Interviewer: The target is the bacterial S4 domain protein YaaA: MKEQRIKIDTEFIKLDQLLKLSNQVSTGGEAKVCILSEEVKVNGEIETRRGKKIRSGDKVEINGELIVVE

The starting design is an antibody Fv: VH: QVQLVQSGAEVKKPGSSVKVSCKASGGTFNMILASWVRQAPGQGLEYLGEVKLFTGAANYNKKFKGRVTITADKSTSTAYMELSSLRSEDTAVYYCARLHPPEPRKRKPSAYWGQGTMVTVSS VL: DVVMTQSPLSLPVTLGQPASISCRSSQSLVYFYGDNLLNWFQQRPGQSPRRLIYKASKRDSGVPDRFSGSGSGTDFTLKISRVEAEDVGVYYCMQDYDYPLTFGQGTKLEIK

Predicted complex (target, then binder):
Amino acid sequence: MKEQRIKIDTEFIKLDQLLKLSNQVSTGGEAKVCILSEEVKVNGEIETRRGKKIRSGDKVEINGELIVVE
Amino acid sequence: QVQLVQSGAEVKKPGSSVKVSCKASGGTFNMILASWVRQAPGQGLEYLGEVKLFTGAANYNKKFKGRVTITADKSTSTAYMELSSLRSEDTAVYYCARLHPPEPRKRKPSAYWGQGTMVTVSS
Amino acid sequence: DVVMTQSPLSLPVTLGQPASISCRSSQSLVYFYGDNLLNWFQQRPGQSPRRLIYKASKRDSGVPDRFSGSGSGTDFTLKISRVEAEDVGVYYCMQDYDYPLTFGQGTKLEIK
Repeated sequence: MKEQRIKIDTEFIKLDQLLKLSNQVSTGGEAKVCILSEEVKVNGEIETRRGKKIRSGDKVEINGELIVVE
Repeated sequence: QVQLVQSGAEVKKPGSSVKVSCKASGGTFNMILASWVRQAPGQGLEYLGEVKLFTGAANYNKKFKGRVTITADKSTSTAYMELSSLRSEDTAVYYCARLHPPEPRKRKPSAYWGQGTMVTVSS
Repeated sequence: DVVMTQSPLSLPVTLGQPASISCRSSQSLVYFYGDNLLNWFQQRPGQSPRRLIYKASKRDSGVPDRFSGSGSGTDFTLKISRVEAEDVGVYYCMQDYDYPLTFGQGTKLEIK
């Protein structure tokens, strides 16, 4: 599975913002489509909340790619 | 029913290029990653690469080193694969597909593969 | 690249008998949370492939329960409990652990 590491300087980043930051989508609307369509997992579980807080140590999976948040 | 619908068969001369399209139709366009696979007559399956429809970001099998270009038009929900400098060994059926597994709760029509596009390279 | 090796490459089977196809990977396909990133596809004559199994053992939607997948790490098996005439075709394993995605050579299942 292709891995991408994303470092955040804040306590958390919202899931929809993380998908934009990681170049999985270009807009928040596209992030919403992916999240609400059950295309996204957070720490192995399907996540449907675009505002889910993602913190250092979390892993996000979309379409066979893994985002490791640092 | 929702399908990946590909452009029609093509006959090409060596040294030319071919561009195959793949459109999701019928209301299941959550395909945000489109993969391309080919199959020469009587042979197995070979991965060419993939593209994220929303961003246009592509990843390629290095075996095809500079001959394959995979693009997307998100406004039409269409992915494209272009193969240049065609040779006779590029004669194959070219498929678009969603190769990664579906999410467990998702209702999906049966087709994760397009119908295939025969590309014949001959002089 | 991850090399996927299938055996046998040709599998003649009598109708109603079980069939078993082996797939081996050149490296472990075990991913986070214990998932094995291995898929099985069926290609009937003249048709596009279709997925039968994902994550080594999970059946895709609409796949009959006579198809089952098992295995972990580098060794995987597709089983058909009772072969039917419609099962004729070529079966491919594919790994989605690492890029490029790679397929086994295919196993041609025939009714003898």

How does it sit?

Designer: All structures and binding effects here are computed, not measured. Numbering is sequential along each chain; H: and L: mark heavy and light chain residues, and unprefixed residues are the target's. H:Ile32 and H:Phe54 meet the target around Cys34, while H:Lys52, H:Lys74 and H:Arg98 form salt bridges with Glu65, Glu30 and Glu39. Light chain aromatics cover Met1, Lys59 and Leu66.

Interviewer: H:Thr55 rests on Val25, and L:Tyr33 on Asn43 and Gly44. What about H:Thr55→Arg with L:Tyr33→Thr?

Designer: The pair is expected to reduce affinity greatly, so the start remains the current lead. The complex cannot be placed reliably. Arginine may crowd its site, or threonine may miss the ring's packing.

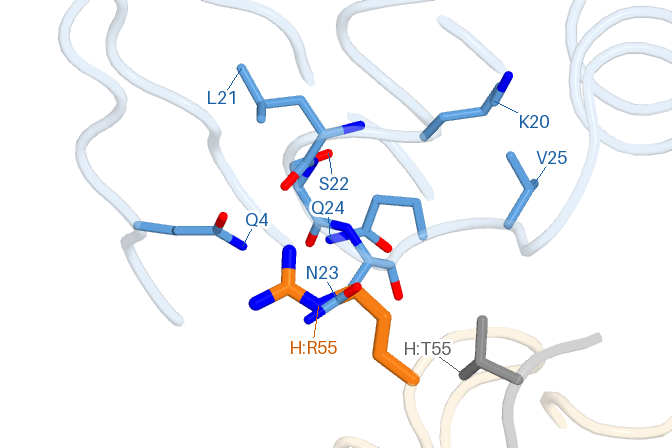
H:Thr55→Arg overlaid on the earlier pose near Asn23, Gln24 and Val25, with the old side chain gray, the new orange and target residues blue. The close-ups each come from a single predicted structure, whose polar contacts are dashed; the text follows the consensus of the predictions, so the two can differ.

Interviewer: And H:Asn30→Ile, where the asparagine touches Ser37?

Designer: That is expected to enhance affinity, and the design becomes the current lead. The isoleucine lies against Val33 on a target helix, and H:Ile32 picks up Glu39. A nonpolar side chain probably suits the valine's surface.

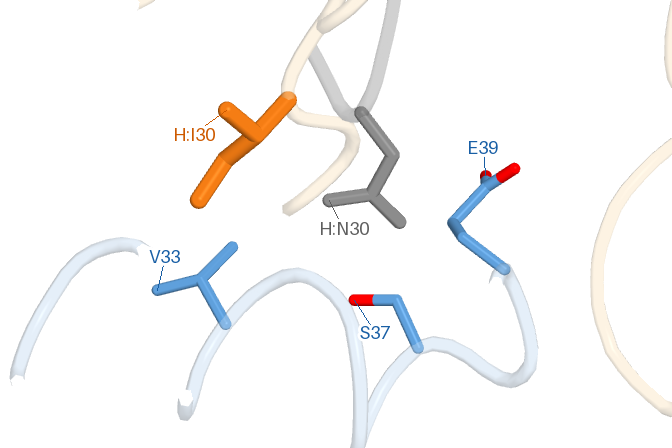
H:Asn30→Ile beside Val33, Ser37 and Glu39.

Interviewer: Next come L:Phe32→Tyr, against Leu66, and L:Tyr97→Arg, whose backbone hydrogen-bonds to that of Met1.

Designer: Enhanced affinity is expected, and both carry forward. L:Tyr32 contacts Lys59 and Leu66, while L:Arg97 keeps the backbone bond, which needs no particular side chain. A hydroxyl-bearing ring may suit that partly charged patch, but neither substitution can be credited alone.

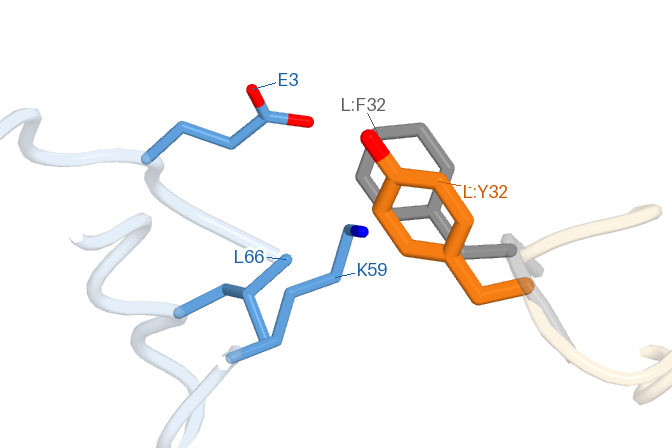
L:Phe32→Tyr beside Glu3, Lys59 and Leu66.

Interviewer: H:Arg105 touches Ile46 and forms a salt bridge with Glu38. What does H:Arg105→Ile do?

Designer: Predicted affinity hardly moves, and the current lead stands. Isoleucine still touches Glu38 but gives up the bridge and Ile46, suggesting that those interactions add little overall.

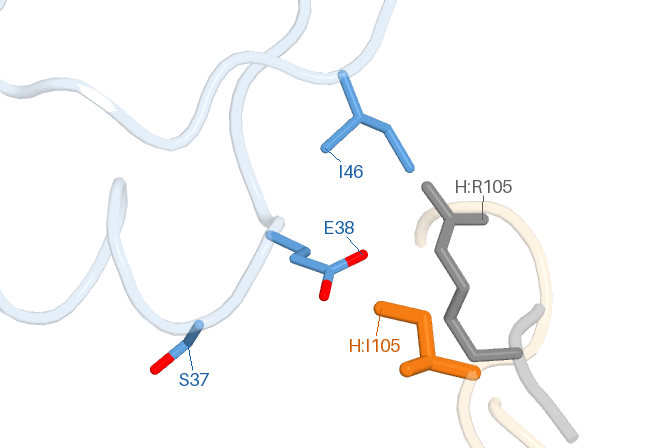
H:Arg105→Ile with Ser37, Glu38 and Ile46.

Interviewer: How about H:Phe54→Met? The ring lies against Val25, Glu30 and Cys34.

Designer: It is expected to reduce affinity, so phenylalanine stays. Methionine keeps the same partners and the backbone hydrogen bond to Ser26, so the contacts don't explain the loss. Perhaps a rigid, flat ring fits better than a flexible chain.

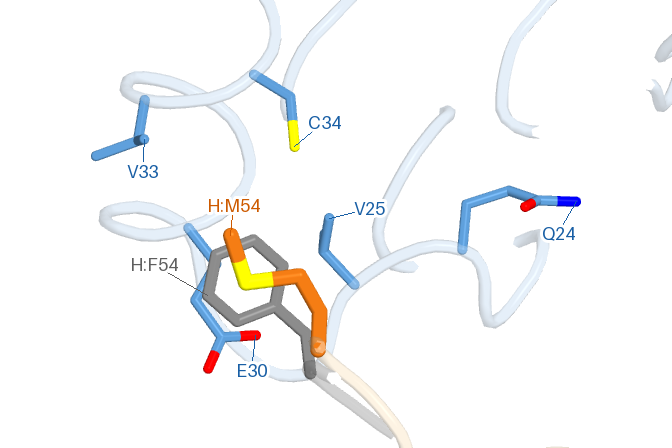
H:Phe54→Met among Val25, Glu30, Val33 and Cys34.

Interviewer: H:Pro104→Ser and L:Val30→Leu replace residues with no persistent target contact. What happens?

Designer: Together they are expected to enhance affinity, and both join the current lead. H:Ser104 hydrogen-bonds to Glu38, while L:Leu30 remains off the interface. A hydroxyl donating to a carboxylate is a plausible cause, though the serine is never tested alone.

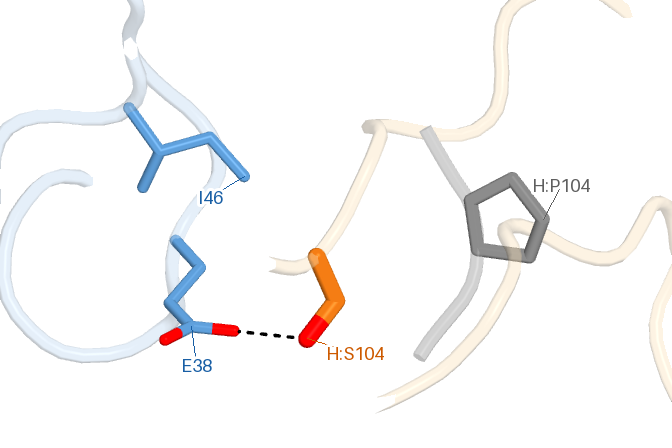
H:Pro104→Ser near Glu38 and Ile46, with the old binder overlaid on the new pose.

Interviewer: Take H:Thr55→Asp, at Val25, with H:His100→Tyr, at Asn63 and Gly64.

Designer: A large reduction in affinity is expected, and neither is kept. Aspartate only grazes Asn23, tyrosine retains just Gly64, and H:Phe54 loses its bond to Ser26. Both designs with a charge at H:55 fare badly, which may reflect the nonpolar Val25, but each includes another substitution.

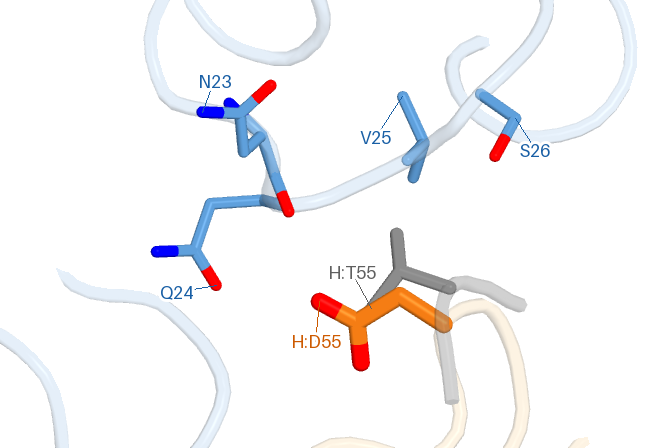
H:Thr55→Asp beside Asn23, Gln24, Val25 and Ser26.

Interviewer: H:Leu33 sits on Asn63, and H:Arg105 now just brushes Glu38. What of H:Leu33→Ile plus H:Arg105→Asn?

Designer: This design is expected to reduce affinity and is set aside. Isoleucine keeps Asn63, but the new asparagine has no lasting contact. Elsewhere, H:Lys52 loses a hydrogen bond to Gln24, and H:Glu103 approaches the like-charged Glu61. Those shifts may matter, whichever substitution causes them.

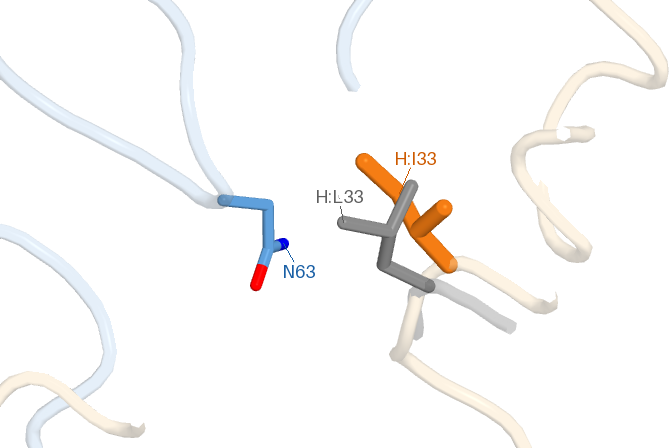
H:Leu33→Ile next to Asn63.

Interviewer: And L:Tyr99→Thr, where the ring leans on Met1 and Lys2?

Designer: The substitution is expected to enhance affinity and enters the current lead. Threonine itself makes no stable contact, but H:Phe29 gains Ser37, H:Asn59 hydrogen-bonds to Glu65, and H:Arg107 bonds to the Glu38 backbone. Despite some contacts lost elsewhere, removing the bulky ring may let the heavy chain settle better.

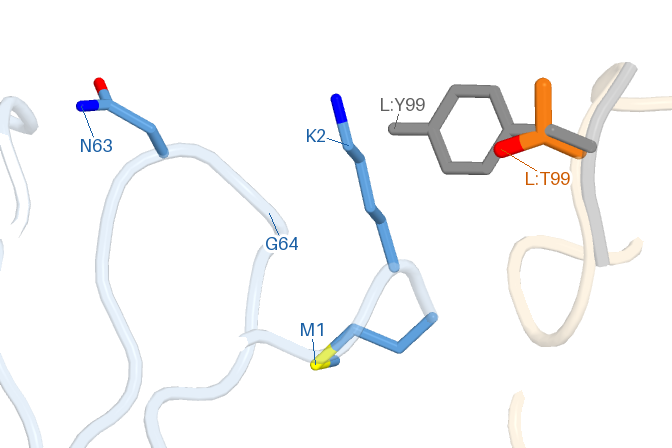
L:Tyr99→Thr with Met1, Lys2, Asn63 and Gly64.

Interviewer: H:Lys52 bonds to Gln24, touches Asn63 and pairs with Glu65. How does H:Lys52→Tyr fare?

Designer: Expected affinity falls sharply, so lysine stays. Tyrosine touches Asn63 and hydrogen-bonds to Glu65, but the salt bridge and Gln24 bond disappear, as does the H:Asn59 bond to Glu65. This acidic site appears to need a slender, positive partner.

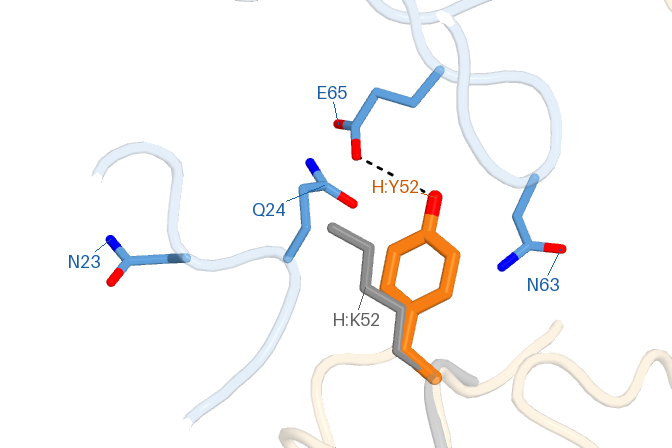
H:Lys52→Tyr among Gln24, Asn63 and Glu65.

Interviewer: What about H:Glu103→Ala with H:Lys106→Ile? The glutamate pairs with Lys41, and the lysine lies against Glu38.

Designer: They are expected to reduce affinity and are dropped. Alanine touches Glu39 and Lys41 without a salt bridge, and isoleucine has no regular partner. Poorer charge matching is a likely reason, at either position or both.

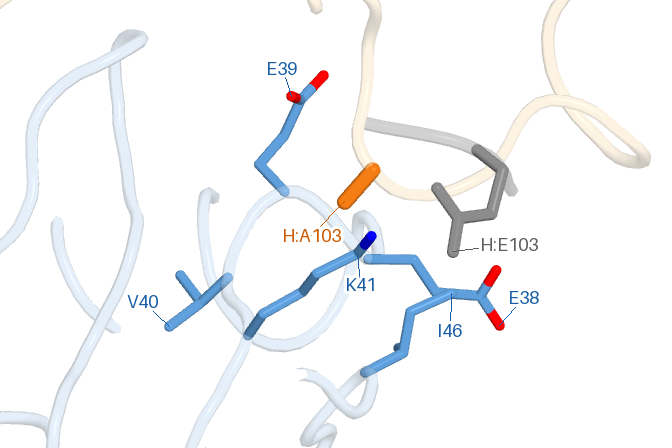
H:Glu103→Ala near Glu39, Lys41 and Ile46.

Interviewer: H:Arg107 bonds to the backbone of Ser37 and Glu38 and bridges to Glu39. What follows from H:Arg107→Ile?

Designer: Reduced affinity is expected, leaving the current lead unchanged. Isoleucine holds none of those contacts, presumably because it lacks arginine's reach, charge and hydrogen-bond donors.

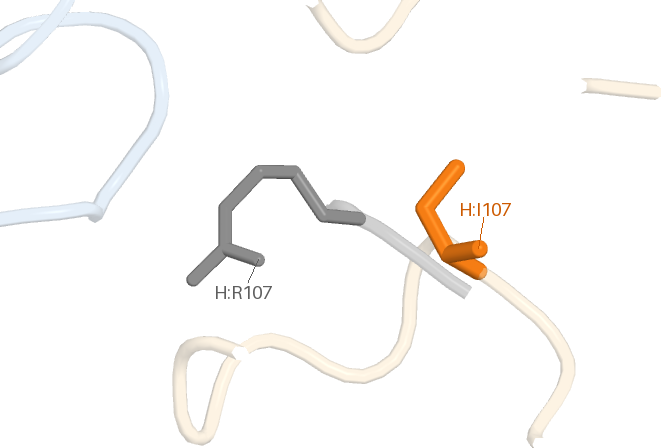
H:Arg107→Ile, with the old binder overlaid on the new pose and no target residue near enough to draw.

Interviewer: Consider H:His100→Phe with L:Tyr32→Asp. The histidine now skims Gly64, and the tyrosine covers Lys59 and Leu66.

Designer: That combination is expected to reduce affinity severely and is not adopted. Phenylalanine rests on Gly64; aspartate forms a salt bridge with Lys59 but leaves Leu66. A charge pair may not replace aromatic packing. However, both designs with a larger ring at H:100 do very poorly, so that position could also be responsible.

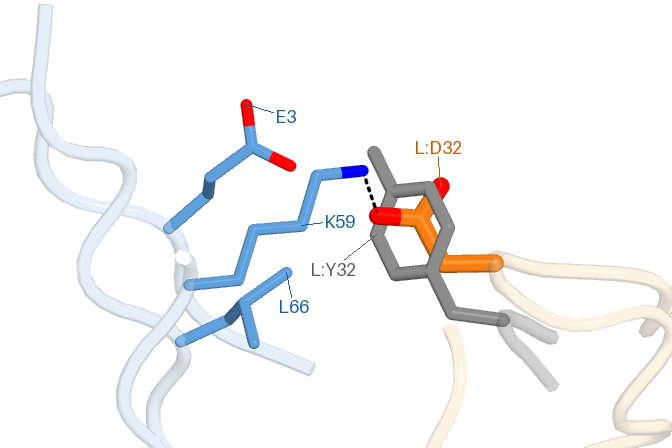
L:Tyr32→Asp beside Glu3, Lys59 and Leu66.

Interviewer: H:Phe29 touches Ser37, and L:Lys55 sits near Lys41. How about H:Phe29→Leu and L:Lys55→Arg?

Designer: Affinity is expected to drop, so neither carries forward. Arginine gains a salt bridge with Glu61 but remains near the positive Lys41. Leucine leaves Ser37, and hydrogen bonds from H:Lys52 to Gln24 and H:Asn59 to Glu65 vanish. The losses may outweigh the new bridge.

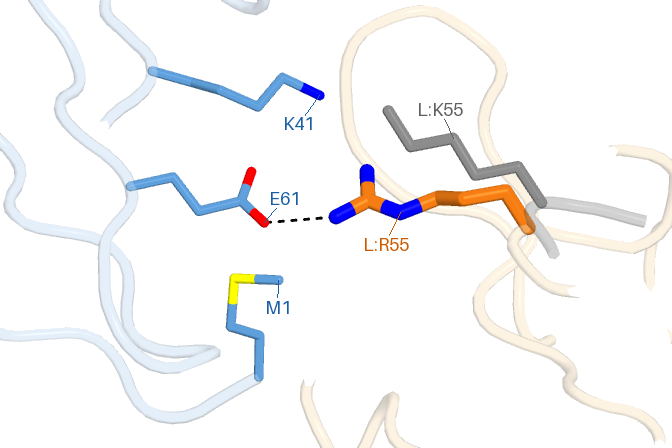
L:Lys55→Arg with Met1, Lys41 and Glu61.

Interviewer: And H:Phe29→His alone, at that same Ser37 contact?

Designer: Expected affinity is about the same, and the current lead holds. Histidine only just reaches Ser37, suggesting that close packing there matters little.

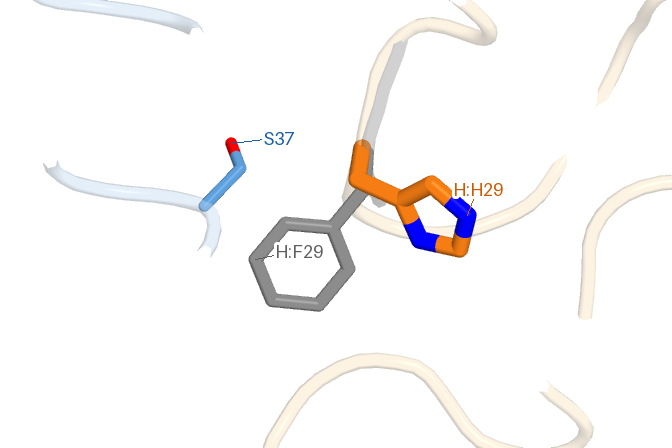
H:Phe29→His next to Ser37.

Interviewer: Which design is best overall?

Designer: The one carrying H:Asn30→Ile, H:Pro104→Ser, L:Val30→Leu, L:Phe32→Tyr, L:Tyr97→Arg and L:Tyr99→Thr. It has a confidently modelled interface and is expected to enhance affinity greatly over the start: VH: QVQLVQSGAEVKKPGSSVKVSCKASGGTFIMILASWVRQAPGQGLEYLGEVKLFTGAANYNKKFKGRVTITADKSTSTAYMELSSLRSEDTAVYYCARLHPPESRKRKPSAYWGQGTMVTVSS VL: DVVMTQSPLSLPVTLGQPASISCRSSQSLLYYYGDNLLNWFQQRPGQSPRRLIYKASKRDSGVPDRFSGSGSGTDFTLKISRVEAEDVGVYYCMQDRDTPLTFGQGTKLEIK

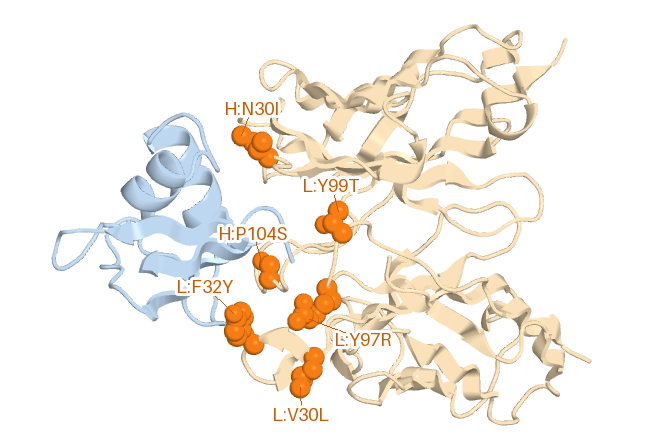
The whole final complex, with the target pale blue, the binder pale orange and side chains that differ from the start as orange spheres.

Interviewer: So what does this target want from a binder?

Designer: The predictions favor positive side chains that also donate hydrogen bonds at its acidic sites: H:Lys52 at Glu65 and H:Arg107 at Glu39. By the helix bearing Val33 and Cys34, they favor an aromatic ring at H:54 and a nonpolar residue at H:30, although the latter's direct contact does not persist in the final complex. At L:99, small threonine is preferred to tyrosine.

Paired substitutions give less certain support to a hydroxyl at H:104 for Glu38, an acid at H:103 for Lys41, and tyrosines at L:32 and L:33. With the same caution, they argue against charge at H:55 and larger rings at H:100. Avoid judging a design by salt bridges alone: one can disappear with little predicted effect, and another can form while expected affinity falls.